Biochemist: The binder covers a mostly β-strand surface of bacterial small ribosomal subunit protein uS17, where charged and hydrophobic side chains mix.

The target is: MAETANVVSHSKGNRILNGEVLSNKMNKTIVVKVERTLRHPLLGKVIRRHKKYHVHDENSVAQVGDWVEIAETRPLSKTKYMTLVRVVEKQ

The starting minibinder, 87 residues long, is: DIIERLEREFERYVIRQEEYIQEQPRKFRRSLLKKYFKKYGKGPGNTEKIVKIARKEAEAYQDRLIRRLNREIKEFMKFIKILRKHQ

Predicted starting complex, target first:
């Protein structure tokens, strides 16, 4: 798995991801798109992948278009395993 | 071995380009947001539209960067094959 990191590693064991807020219409929940580029092991070329996460935003601070850091956490509900760490860049 | 050195140098280049391909489109999106909000104003009626436009334009830029790098990788592999054939 040849993945170009847009993830800032940290010393506390939880993985940190970065992405753009796509939606904040739900109560204390945002949808974040995390993009990554990786090297295809057979073709040798660079490809782009993305994944959307449902992220807990306790204080409802994130807005659509913000660039954010998110982290894995204990399950907060059936669908939320991520929490907002901080807003890196406001729209 | 000159071929091995060329391969190592090119791999370092690709790694730097992968970082560039992640960073520059993000910076470009940020600059587009600033430009479009300044030009059209920032409000509830247009914020989502402007964000979507900036996202799509930054993604198109990233796609161009990726296509360019993939062409360079392909040409380098051809070059190395030629060098090995004549060794």
């Amino acid at each position: 798995m040849a993945e170009t990191a847009n993830v800032v590693s940290h010393s506390k064991g939880n993985r940190i991801l970065n992405g753009e807020v796509l939606s904040n219409k739900m109560n204390k929940t945002i949808v974040v798109k995390v993009e990554r580029t990786l090297r295809h092991p057979l073709l040798g070329k660079v490809i782009r992948r993305h994944k959307k996460y449902h992220v807990h935003d306790e204080n409802s601070v994130a807005q659509v278009g913000d660039w954010v850091e998110i982290a894995e956490t204990r399950p907060l509900s059936k669908t939320k395993y991520m929490t907002l760490v901080r807003v890196v860049e406001k729209q | 071995d000159i071929i091995e050195r060329l391969e190592r140098e090119f791999e370092r280049y690709v790694i730097r380009q992968e970082e560039y391909i992640q960073e520059q489109p993000r910076k470009f999106r940020r600059s587009l947001l600033k430009k479009y909000f300044k030009k059209y104003g920032k409000g509830p009626g247009n914020t989502e539209k402007i964000v979507k436009i900036a996202r799509k334009e930054a993604e198109a830029y990233q796609d161009r960067l990726i296509r360019r790098l993939n062409r360079e990788i392909k040409e380098f592999m051809k070059f190395i094959k030629i060098l090995r054939k004549h060794q």

How do they meet?

Structural biologist: Through two binder helices and a loop. The structures and outcomes are all computed, with none measured experimentally. Each round is compared with the baseline, the best design so far, and its swaps carry forward only if computed binding goes up.

Biochemist: What does R26→K/T47→N do?

Structural biologist: Computed binding goes down. On helix 1, lysine still rests against target W67 but loses arginine's salt bridge to target E89, perhaps through shorter reach. Position 47 on helix 2 only grazes target Q91 either way, while binder K42 loses its hydrogen bonds to that residue.

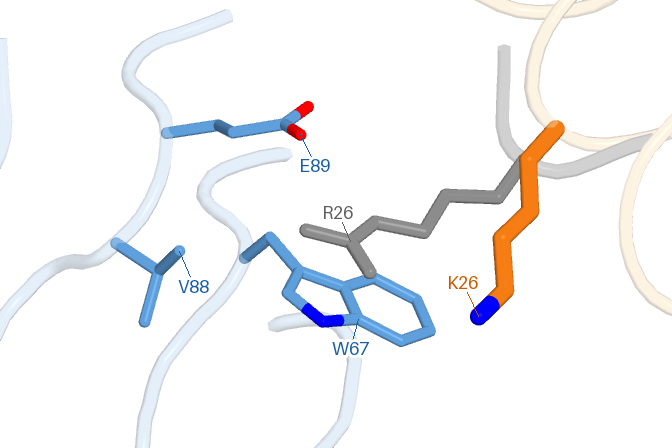
R26→K near target W67, V88 and E89, with the old side chain gray, the new orange and the target's residues blue. Dashes in these pictures mark polar contacts in a single prediction; the text goes by what most predictions agree on, which may be fewer bonds.

Biochemist: And Q22→N/V51→N?

Structural biologist: Computed binding goes down sharply. N22 on helix 1 gains hydrogen bonds to target T37. On helix 2, however, N51 keeps only target V64 of valine's two partners, losing G65, and binder K42 loses its bond to target Q91's backbone. A polar amide may suit that spot poorly.

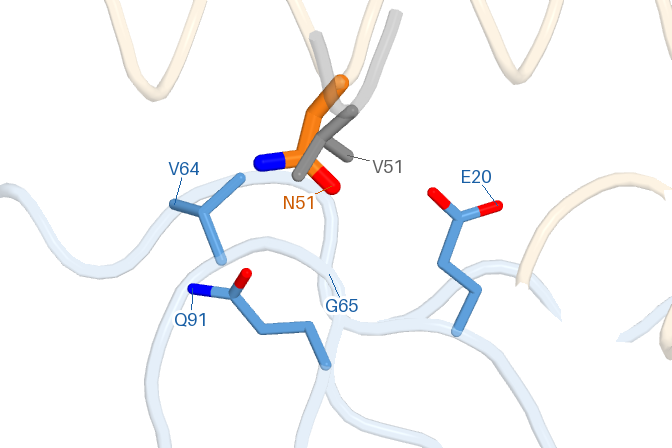
V51→N near target V64 and G65.

Biochemist: What about R26→Y/D63→E?

Structural biologist: It sends computed binding far down. Tyrosine lies against target W67 but has no charge to pair with target E89. On helix 2, the longer E63 loses aspartate's salt bridge to target R48. Those losses probably contribute, alongside disturbed contacts at binder K42 and V51.

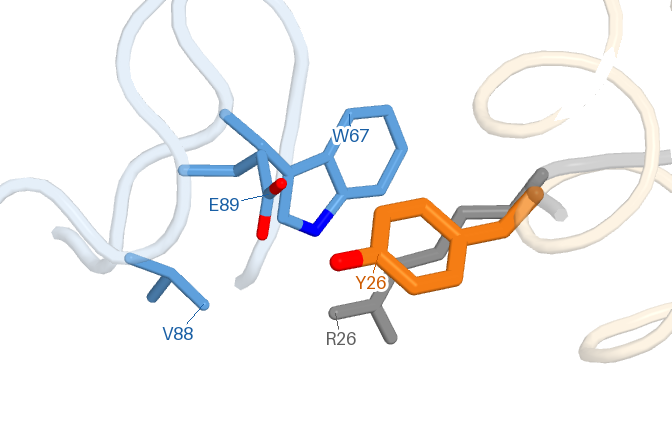
R26→Y near target W67 and E89.

Biochemist: How does E18→D/R55→D fare?

Structural biologist: Computed binding goes down steeply, and the binder cannot be placed reliably. E18 on helix 1 had touched target V46, and R55 on helix 2 had paired with target E20. Aspartate might repel that acid, but the new contacts are unknown.

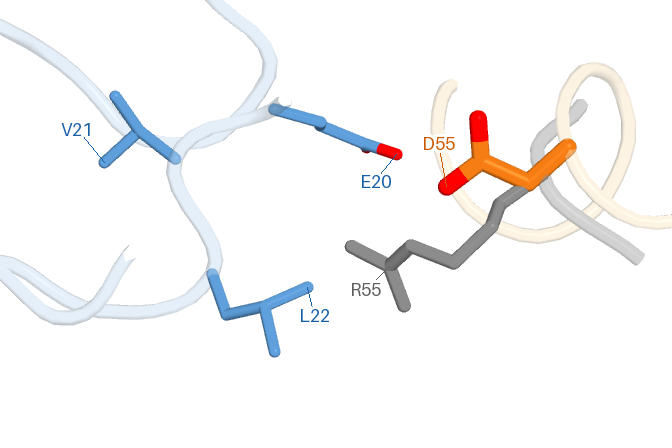
R55→D near target E20, V21 and L22.

Biochemist: And E11→Q/E18→D?

Structural biologist: Down goes computed binding. Neutralizing E11 on helix 1 removes its salt bridge to target R39, while the shorter D18 trades contact with target V46 for a hydrogen bond to target T37. Either could be responsible.

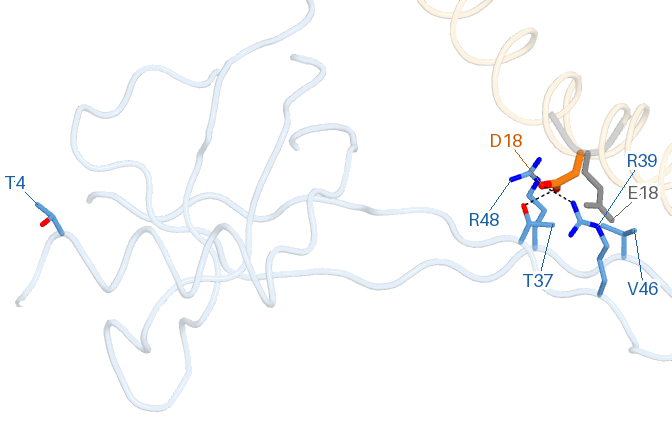
E18→D near target T37, R39 and V46.

Biochemist: What happens with Q22→L/R55→Y?

Structural biologist: Computed binding goes down a long way. Leucine settles against target E35, R36 and T37, and binder R30 and Q62 gain hydrogen bonds. But tyrosine merely brushes target E20, so losing arginine's salt bridge plausibly outweighs those gains.

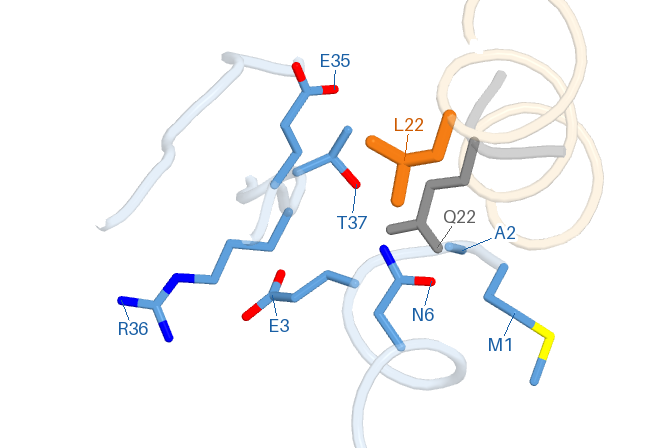
Q22→L near target E35, R36 and T37.

Biochemist: And Q22→V/K42→Q?

Structural biologist: That takes computed binding down. Valine, like glutamine before it, hardly reaches target T37. In the loop, Q42 gives up lysine's hydrogen bonds and close fit with target Q91, the likelier cause.

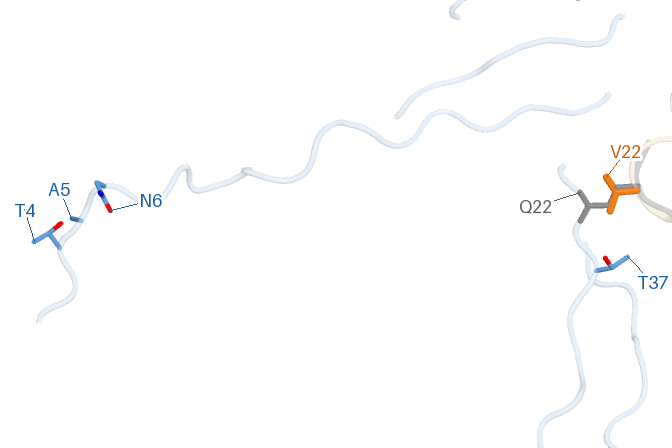
Q22→V near target N6 and T37.

Biochemist: What does K42→E/E59→N give?

Structural biologist: Computed binding goes down heavily. E42 lets go of target Q91, and binder V51 leaves target V64. On helix 2, N59 escapes the like charge of target E35 and makes a backbone hydrogen bond to target R48, but sacrifices a salt bridge to target K33.

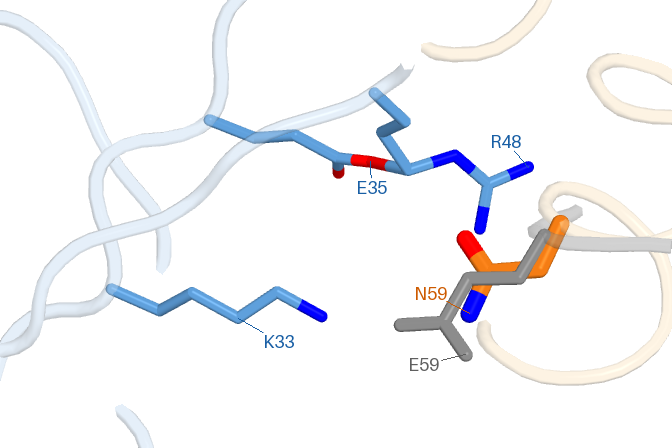
E59→N near target K33, E35 and R48.

Biochemist: And L33→S/E59→N?

Structural biologist: Again, computed binding goes far down. The small serine on helix 1 loses leucine's snug contact with target Q91, whose backbone also loses its bond to binder K42. The bridge to target K33 disappears too, so both swaps may cost something.

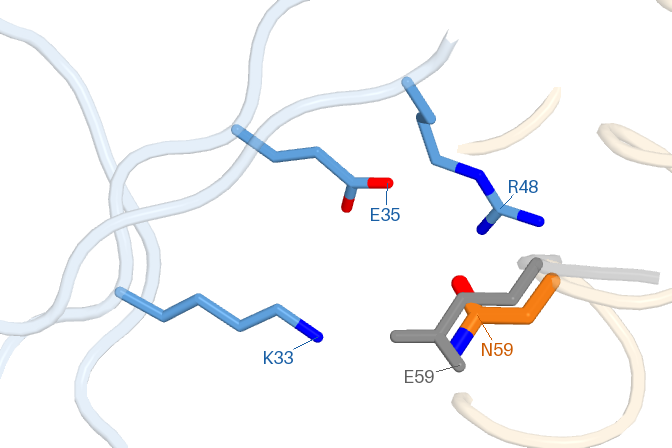
E59→N beside target K33, E35 and R48.

Biochemist: How about E59→D/D63→W?

Structural biologist: Computed binding holds about level, so the starting design remains the baseline. D59 moves its salt bridge from target K33 to R48, while W63 replaces its own bridge to R48 with packing, joined by binder Q62. Aromatic rings suit arginine's flat charged group, and these changes may offset each other.

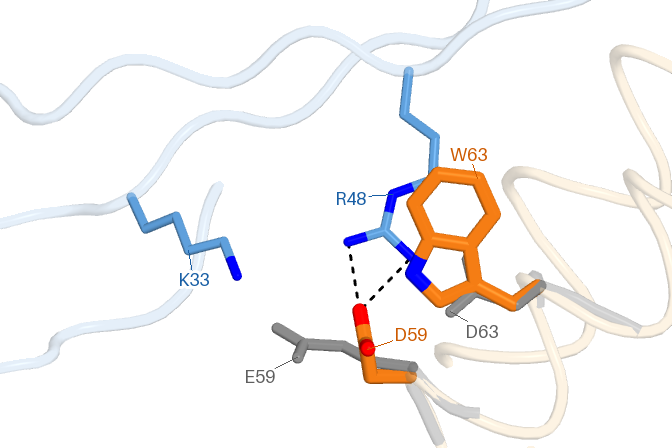
E59→D/D63→W near target K33 and R48.

Biochemist: And K42→R/M77→K?

Structural biologist: Computed binding goes up, and both swaps enter the baseline. R42 keeps the hydrogen bonds to target Q91's side chain and backbone, though not the packing. On helix 2, K77 skims target L43 and G44, where methionine had no lasting contact. These small differences don't readily explain the gain.

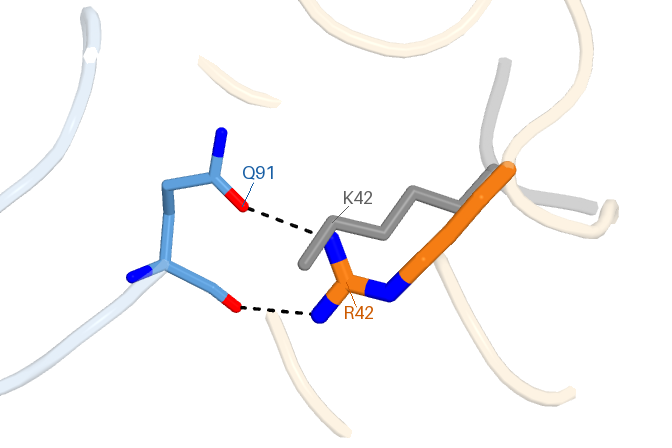
K42→R near target Q91.

Biochemist: What follows from R30→Q/N70→V?

Structural biologist: Against the new baseline, computed binding goes down sharply. Q30 on helix 1 hydrogen-bonds to target K90's backbone but loses the salt bridge to target E89. On helix 2, valine still touches target V46, but its side chain cannot make asparagine's hydrogen bond to that backbone, and contact with target K45 goes.

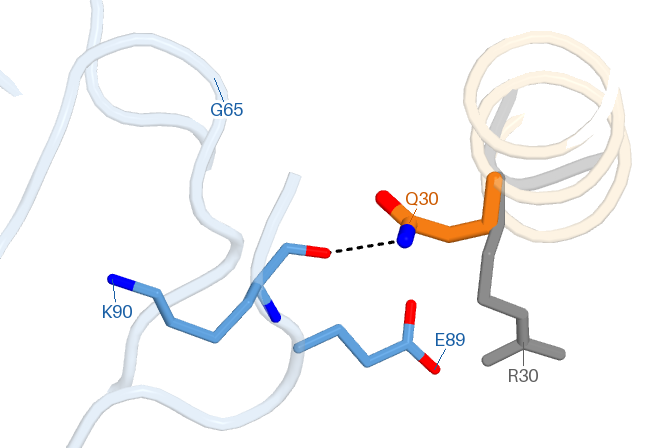
R30→Q near target E89 and K90.

Biochemist: And E11→R/R29→A?

Structural biologist: Computed binding goes down steeply. Reversing the charge at 11 breaks the bridge to target R39. Alanine, also on helix 1, loses arginine's bridge to target E20 and hydrogen bond to target G65's backbone. Neither replacement finds a stable partner.

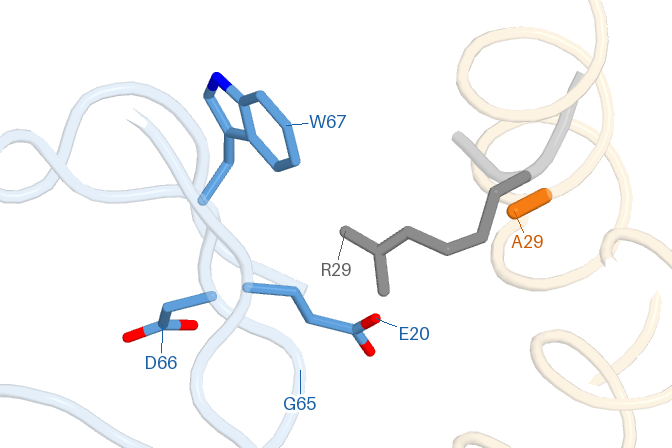
R29→A near target E20 and G65.

Biochemist: What about E59→W/Q62→Y?

Structural biologist: This round brings computed binding down. Both helix 2 rings lie against target E35 and R48, and Y62 hydrogen-bonds to target T37, as does binder Q22. The added contact apparently fails to repay losing E59's bridge to target K33 and Q62's hydrogen bond to target R48.

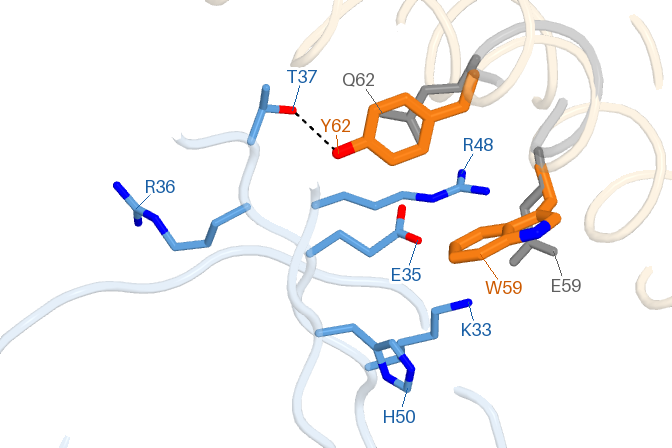
E59→W/Q62→Y near target K33, E35, T37 and R48.

Biochemist: And R26→Y/R55→K?

Structural biologist: Computed binding goes far down, with no trustworthy placement of the binder. R26 had engaged target W67 and E89, and R55 target E20 and L22. Keeping a positive charge at 55 is not enough in this pairing.

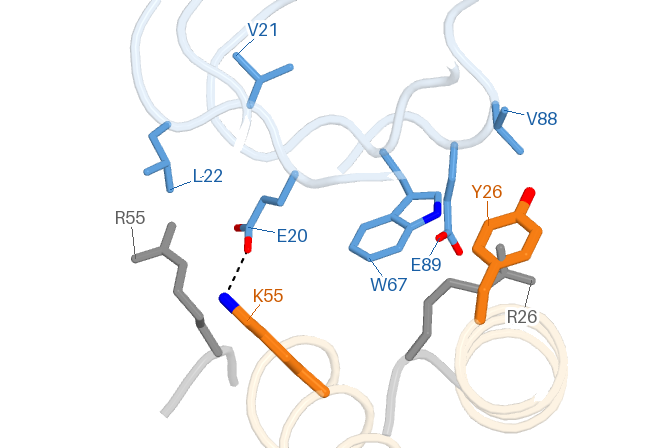
R26→Y/R55→K near target E20, L22, W67 and E89.

Biochemist: How does R26→G/R55→Q do?

Structural biologist: Computed binding again goes down greatly, and the binder's position is uncertain. Neither replacement can form the arginines' salt bridges, and glycine may also loosen helix 1.

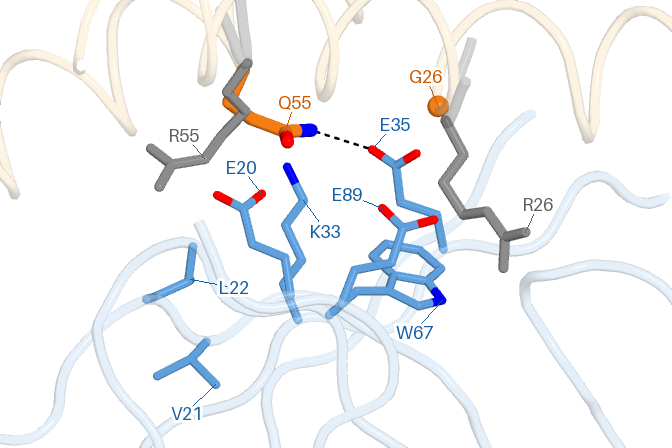
R26→G/R55→Q near target E20, L22, W67 and E89.

Biochemist: And E18→Q/Q62→M?

Structural biologist: Computed binding goes up, and both swaps are kept. Q18 gives up the salt bridge that E18 makes to target R39 in this baseline, but rests against target R39 and V46 and hydrogen-bonds to target T37. Binder Q22 also gains bonds to T37. M62 trades a hydrogen bond to target R48 for packing against it, while binder E59 loses its backbone bond there. The amide network may help, as may flexible methionine fitting along arginine.

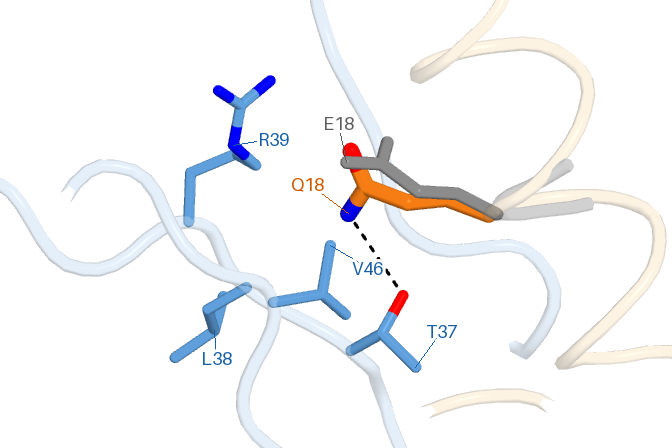
E18→Q near target T37, R39 and V46.

Biochemist: Which design is best overall?

Structural biologist: The one carrying E18→Q/K42→R/Q62→M/M77→K. Its computed binding is far above the start's, and its interface is confidently predicted, with K77 now hydrogen-bonding to target L43's backbone.

Its sequence is: DIIERLEREFERYVIRQQEYIQEQPRKFRRSLLKKYFKKYGRGPGNTEKIVKIARKEAEAYMDRLIRRLNREIKEFKKFIKILRKHQ

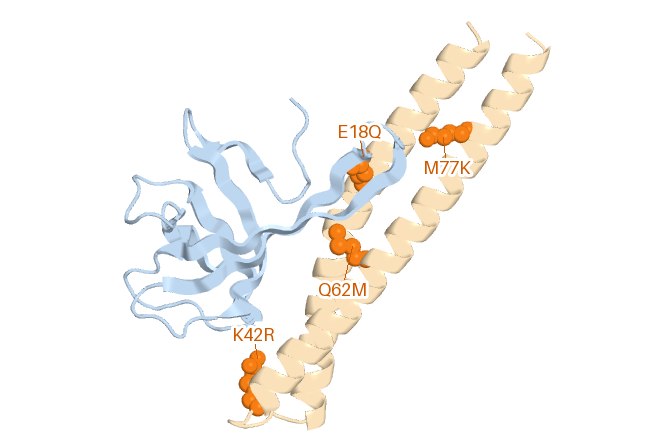
The whole final complex, with the target pale blue, the binder pale orange and side chains that differ from the start as orange spheres.

Biochemist: So what does this target want from a binder?

Structural biologist: The swaps come in pairs, so individual preferences are inferred. The predictions favor matched charges: binder arginines at 26 and 30 for target E89 and at 29 and 55 for target E20, with acids at 11, 59 and 63 for target R39, K33 and R48 respectively. D59 with W63 is a tolerated alternative.

They also favor binder amides at 18 and 22 by target T37 and at 70 by target V46, long basic side chains at 42 and 77, and nonpolar ones at 33, 51 and 62. They disfavor removing the interface arginines, neutralizing or reversing the charge at 11 or 42, and adding bulk at the expense of a salt bridge that nothing replaces.